User: The target is a polysaccharide deacetylase from Firehammervirus, possibly a single domain of it: MSEIIMIHEVNDKVLKAVESLDPDSIITFDDGLYTQFHYRSHFALFKRVIFFVNPSIICESSEKQSKEYIQCYNAHKKAFKGCFENYMTLDQIQQISRENMYNFEIGSHSYNHKYFKDSKSLIKDIQDSLDFFENHNIPIKSFCFPYNQDSRKPHFIQAVKLKFKDLDIFGNNRVPIESKF

The starting binder is a nanobody: EVQLVESGGGVVQPGGSLRLSCAASGFTISDYTMYWYRQAAGIERELIAAIRSTGIIAYVDSVKGRFTISRDNSENTMYLQMNSLRAEDTGLYYCARRNNFKDLSQLGDDIRSWGQGTLVTVSS

Predicted structure:
């Protein structure tokens, strides 16, 4: 049975769980953490693998990048203070976007990883992210709600679909990898 | 000590076949996820086939239907049967074992062992 899997940081438990997943599963990553890039070969050869990234938390350069393990929550706390060292660089994101043979693609996680109060502000932020990716020649076919916000505001789903008719929409329709431990 | 030795490469005409072997020592091959990679000149290594410790097999689309990964646990050896070879299959072929090390502070250790590779040339 194929499923849509949600993953944040990649660790030993995640890598072990992936060994038993059906290759027809759709793998999705949130937030653009460096461990996703580092371990991406473990996720090759699934039906579809989407790395959802926010342009506002891309790491500035390989020199500033930390290659140490960190939990998603702690990386986000550092990003809130302007430290993006635990996230992928633009070059790494562009490399993933070119690895089509592995069914890898980049998806939008909006521009800013925010909890949006209304659909109008969400739609603007999504558009800003699409403009960023277009300017960097990164094709985007999908969007994923930050914080799975579609679970608490399901009317946002229709608003996003109406504005962005060609985007596949992800969010609360996913299974956390942790349920496979 | 963990070792992987690839063999079976050679020169073959388009449409031909080759069988690559990956002889493993220092560990039981069925306890680990094993990979085949290939590297053409000027290109980074690409994963082409995997056999997981669970027995689940997967391939990149470009080799599906032409290549078959398998293992023989009594000989502690993994194989890659390559049929209907094309010019674009030319390159060095490597087998690799997934590192089961749990300390993620050593991120460069994801794949513990590489072999030296075996050259496959599909020409004329």

Where do they meet?

Advisor: The site is largely helical. Binder CDR1 and CDR2 meet the target around E19 to P23, CDR3 reaches target E19, Y34, H38, Y39, H42 and nearby loops, and the framework rests against target L45 and Y102. Numbering is sequential along each chain, without an antibody scheme. All structures and binding outcomes here are inferred by computation rather than measured. Each mutant is compared with the parent sequence, the best design up to that point.

User: What does L104I do in CDR3?

Advisor: Binder L104 rests against target N11. The mutant is predicted to bind about as well, so the parent sequence stays. Isoleucine touches target Y69 instead, perhaps trading one modest contact for another.

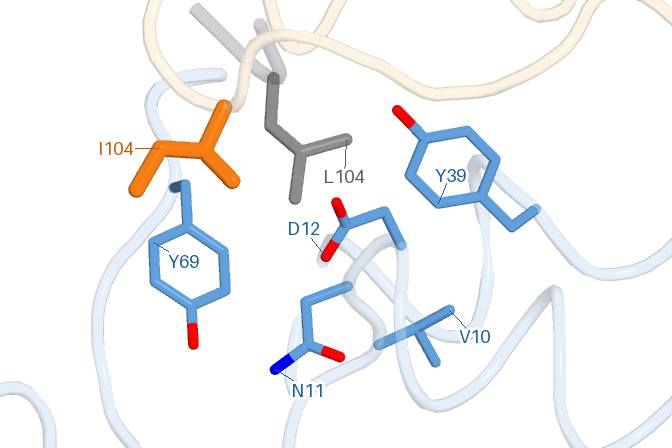
L104I near target N11, D12 and Y69, with the old side chain gray, the new one orange and target residues blue. These views use one predicted model apiece and draw its polar contacts as dashes; the text follows the consensus of the predictions, so the two can differ.

User: What about R52N in CDR2?

Advisor: Binder R52 lies along target E19 and hydrogen-bonds to the backbone of target V18, E19 and L21. With asparagine, the nanobody is predicted to bind worse. Its placement is uncertain, but the shorter side chain plausibly lacks the reach.

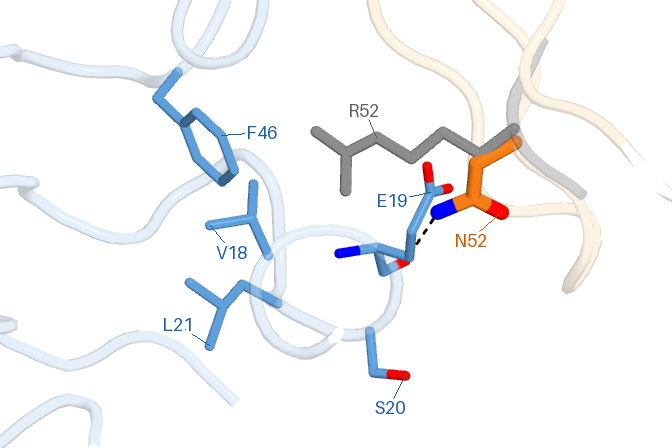
R52N with target V18, E19 and L21.

User: And R52E?

Advisor: This replaces the same arginine beside target E19, and the mutant is predicted to bind worse. No reliable arrangement emerges. Glutamate is shorter and may also be repelled by that acidic neighbor.

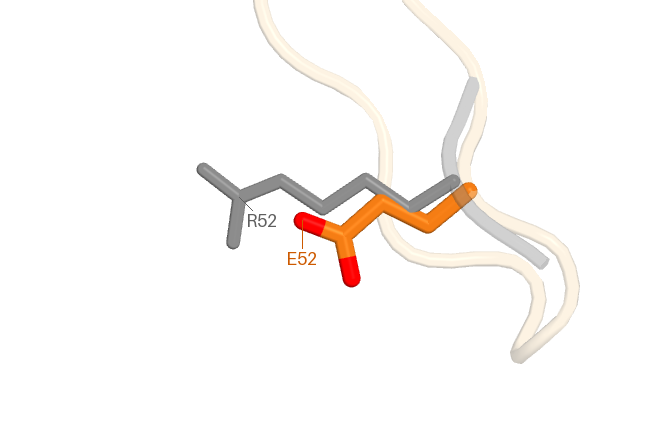
R52E, with the old binder laid onto the new pose and no target residue close enough to draw.

User: How do I56Q and G108Y fare together?

Advisor: Binder I56 in CDR2 sits against target S20 and P23, while G108 in CDR3 grazes target H38. The double mutant is predicted to bind worse, and its contacts cannot be trusted. Lost nonpolar packing or crowding by tyrosine could be responsible, but the effects cannot be separated.

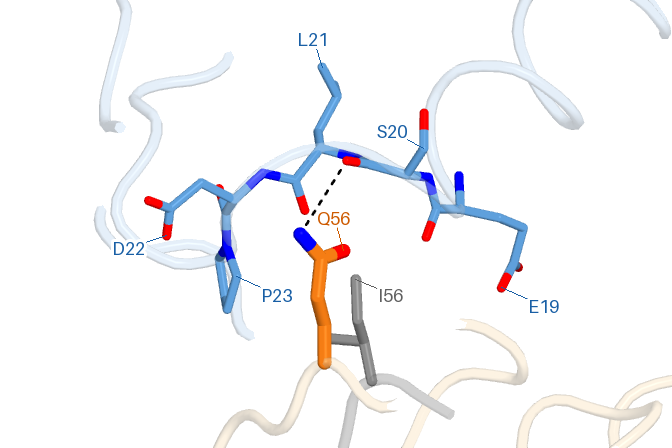
I56Q with target S20, D22 and P23.

User: What happens with R52I?

Advisor: The arginine reaches the target backbone around E19. This mutant is predicted to bind worse, with no dependable placement. A short, branched hydrocarbon may be unable to cover the same surface.

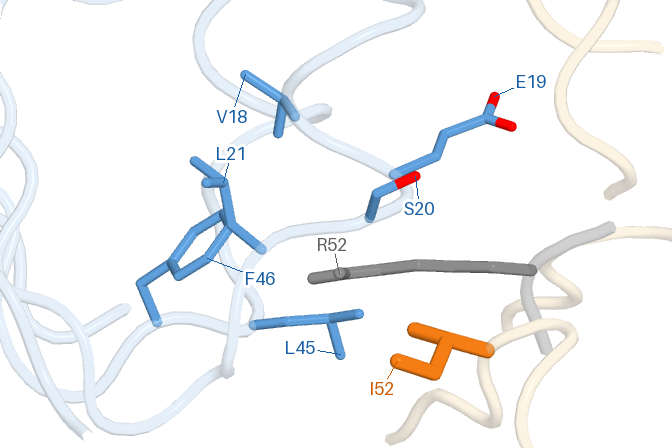
R52I with target V18, E19, L21 and L45.

User: What about Y59V with R112L?

Advisor: Binder Y59 in CDR2 only brushes target L45, and R112 in CDR3 has no lasting target contact. Together the edits give a mutant that is predicted to bind better, and both enter the parent sequence. V59 still brushes target L45 and L112 has no steady partner, so the contacts do not explain the gain or single out either edit.

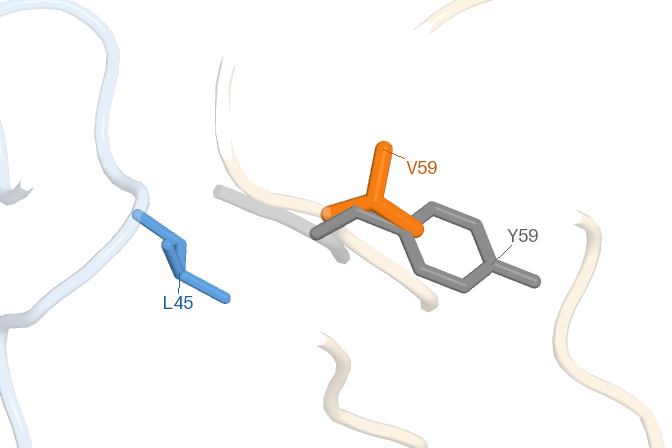
Y59V beside target L45.

User: How does L107Y compare?

Advisor: Binder L107 in CDR3 nestles among target Y34, H38, Y39 and K67. The tyrosine version is predicted to bind worse, so leucine stays. The new contacts are uncertain, though this largely aromatic patch may lack room for a rigid ring and its hydroxyl.

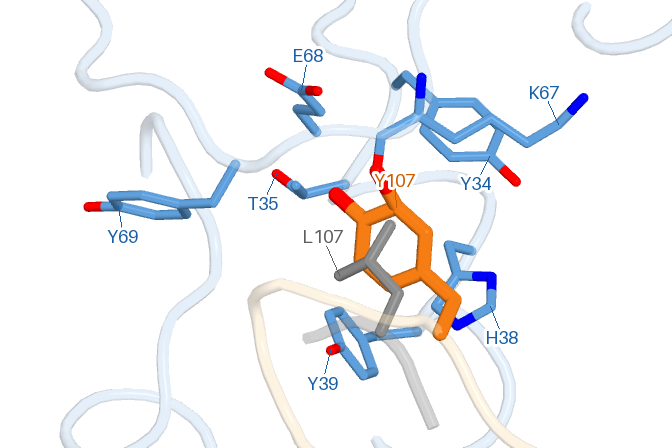
L107Y with target Y34, H38, Y39 and K67.

User: And R52Y?

Advisor: In the current parent sequence, R52 lies against target E19 and hydrogen-bonds to the backbone of target V18 and L21. The mutant is predicted to bind better, and Y52 is carried forward. Tyrosine keeps the E19 contact without those hydrogen bonds. Elsewhere, binder R98, L107 and I111 gain contact with target L15, T35 and Y39 respectively, while some contacts with target S41, H42 and Y102 disappear. Given the asparagine, glutamate and isoleucine results, a long side chain with a flat face may matter more here than charge.

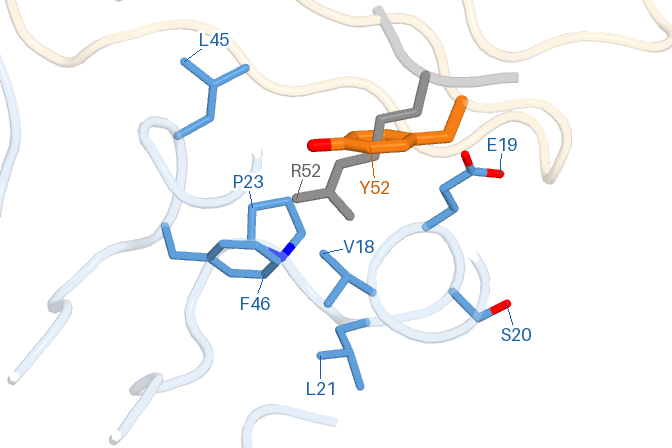
R52Y with target V18, E19, L21 and P23.

User: What does I56Y do?

Advisor: Binder I56 leans on target S20 and P23. With tyrosine there, the nanobody is predicted to bind far worse and cannot be placed reliably. This spot probably prefers a compact nonpolar side chain, which would also fit the mutant containing I56Q.

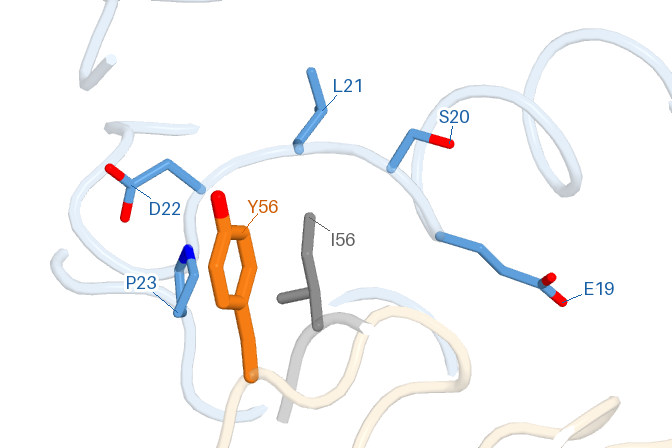
I56Y with target S20, D22 and P23.

User: What about its neighbor, I57F?

Advisor: Binder I57 makes only glancing contact with target P23. This mutant is predicted to bind far worse, so isoleucine stays. Phenylalanine remains at the margin, while binder R98 shifts from target L15 to H42 and binder L47 regains packing against target Y102. These changes do not clearly explain so large a loss.

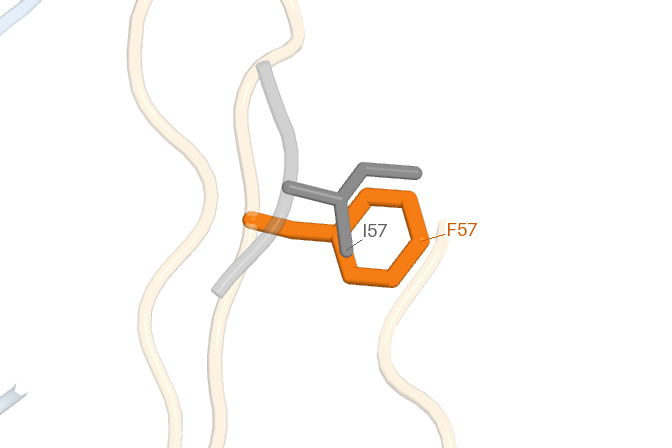
I57F, with no target residue close enough to draw.

User: How does G108L fare?

Advisor: Binder G108 just skims target H38. The leucine mutant is predicted to bind better and becomes the parent sequence. Its backbone now hydrogen-bonds to target Y39, although binder L104 loses contact with target D12, and binder L107 with target Y34 and T35. Since the new bond involves the backbone, replacing flexible glycine may help by settling the loop's shape.

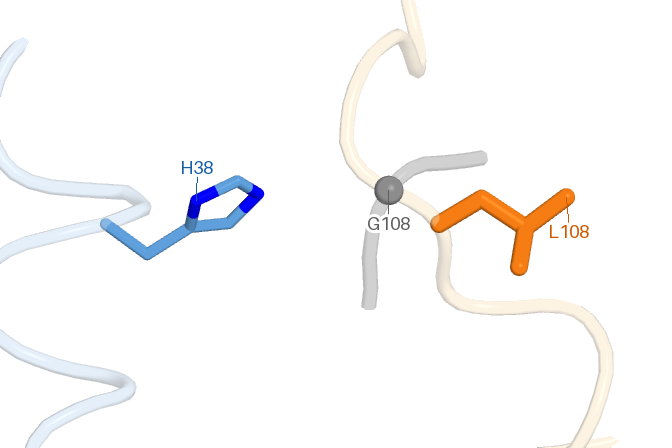
G108L beside target H38.

User: And L108H with D109Q?

Advisor: Binder L108 and D109 make backbone hydrogen bonds to target Y39 and H38 respectively. The double mutant is predicted to bind worse, and neither edit is kept. H108 makes backbone bonds to both target residues, while Q109 only grazes H38. Binder L104 gains contact with target D12, and binder L107 with target H38 and K67. The added contacts leave the loss unexplained, and either edit could be responsible.

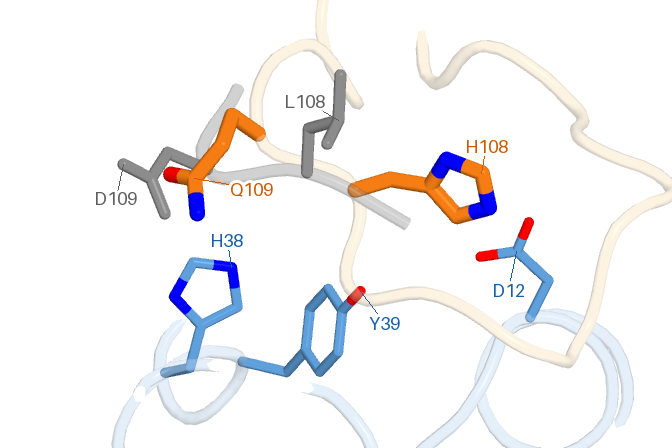
L108H and D109Q with target D12, H38 and Y39.

User: What happens with T33Q and I111L?

Advisor: Binder T33 in CDR1 touches and hydrogen-bonds to target E19, and I111 in CDR3 rests on target Y39 and H42. This mutant is predicted to bind far worse, with no trustworthy arrangement. Glutamine might crowd target E19, or leucine's different branching might fit the rings poorly. The pair cannot tell us which.

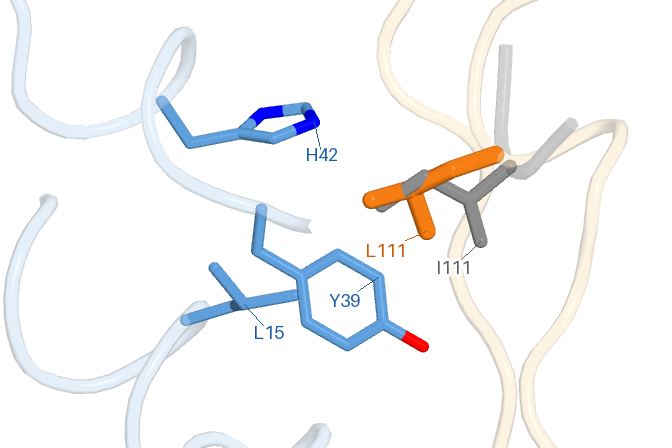
I111L with target L15, Y39 and H42.

User: What does I29V do in CDR1?

Advisor: Binder I29 has no consistent contact with the target. Predicted binding is essentially unchanged, and the parent sequence stays. Valine has no steady partner either, so this small trim probably leaves the interface alone.

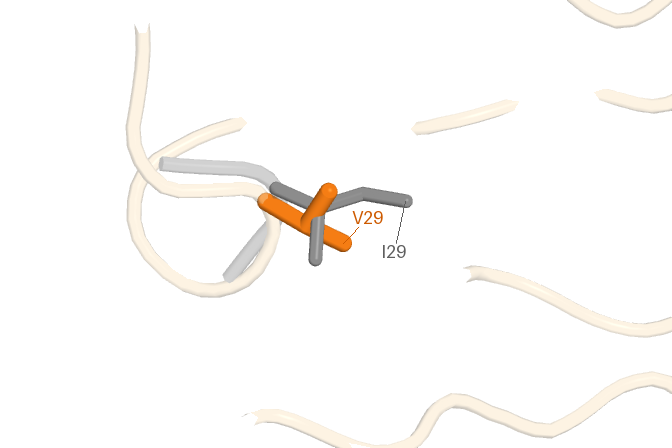
I29V, with no target residue close enough to draw.

User: How about T33A?

Advisor: Binder T33 sits against target E19 and hydrogen-bonds to it. With alanine, the nanobody is predicted to bind better, and the edit is kept. A33 still touches E19, without the bond. Binder L104 regains target D12 and binder L107 regains target Y34 and K67, while binder Y35 and Y37 lose their contacts with target H42 and S41 respectively. A smaller side chain may let the loops settle more favorably, which is also compatible with the mutant containing T33Q.

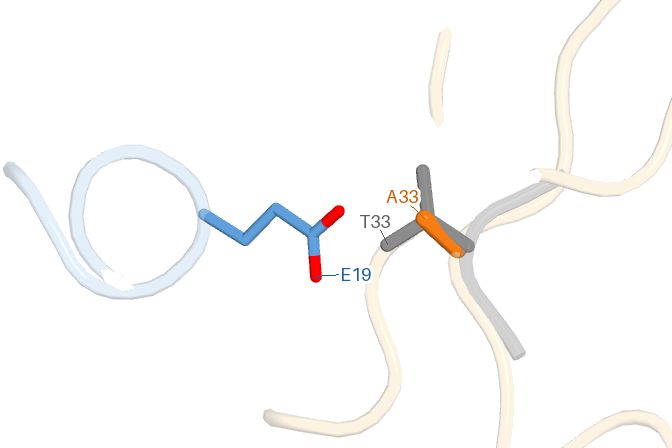
T33A beside target E19.

User: And R98Y in CDR3?

Advisor: Binder R98 forms a salt bridge with target E19. The mutant is predicted to bind far worse, so arginine stays. Tyrosine lies against target L15 and H42 instead. Binder S53 picks up a hydrogen bond to target E19 and CDR3 gains contacts with target Y39, but binder L107 loses target Y34, K67 and E68. The gains probably cannot make up for the lost charge pairing and loop packing.

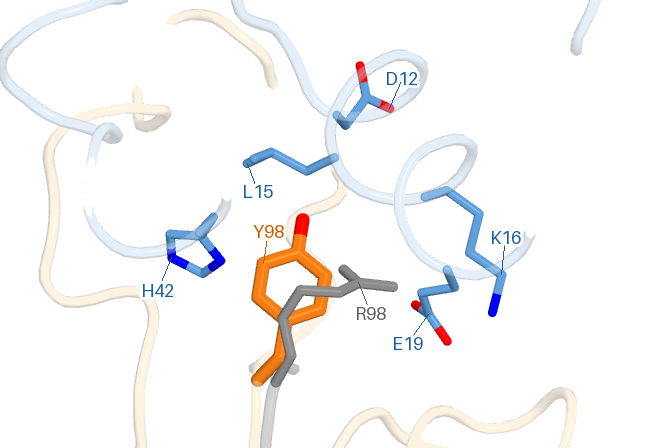
R98Y with target L15, E19 and H42.

User: Which design comes out best overall?

Advisor: It carries T33A, R52Y, Y59V, G108L and R112L: EVQLVESGGGVVQPGGSLRLSCAASGFTISDYAMYWYRQAAGIERELIAAIYSTGIIAVVDSVKGRFTISRDNSENTMYLQMNSLRAEDTGLYYCARRNNFKDLSQLLDDILSWGQGTLVTVSS

It is predicted to bind far better than the starting nanobody, and its interface is modelled with confidence.

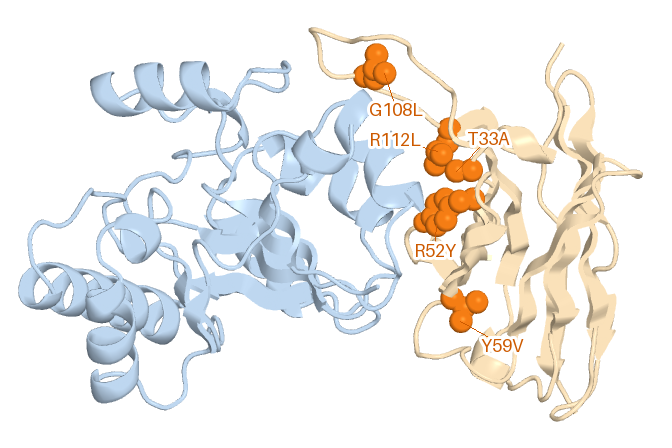
The whole final complex, with the target pale blue, the binder pale orange and side chains that differ from the start as orange spheres.

User: What does this target want from a binder?

Advisor: The predictions favor surrounding target E19 with a positively charged arginine at binder position 98, a broad tyrosine at 52 and a small alanine at 33. Around target Y34, H38, Y39 and H42, they favor aliphatic CDR3 residues, with L107 and I111 supplying packing and L108 backbone hydrogen bonds. In the final model, binder L112 also touches target H42, and binder F101 and L104 reach target D12.

At the other side of the site, the favored design keeps a compact I56 against target S20 and P23, with nonpolar binder L47, A58 and V60 around target L45.

The predictions argue against giving up the salt bridge at binder position 98, placing asparagine, glutamate or isoleucine at 52, or introducing aromatic rings at 56, 57 or 107. They also suggest that fit can outweigh an individual hydrogen bond, since the favored residues at 33 and 52 both do without the bonds their predecessors made.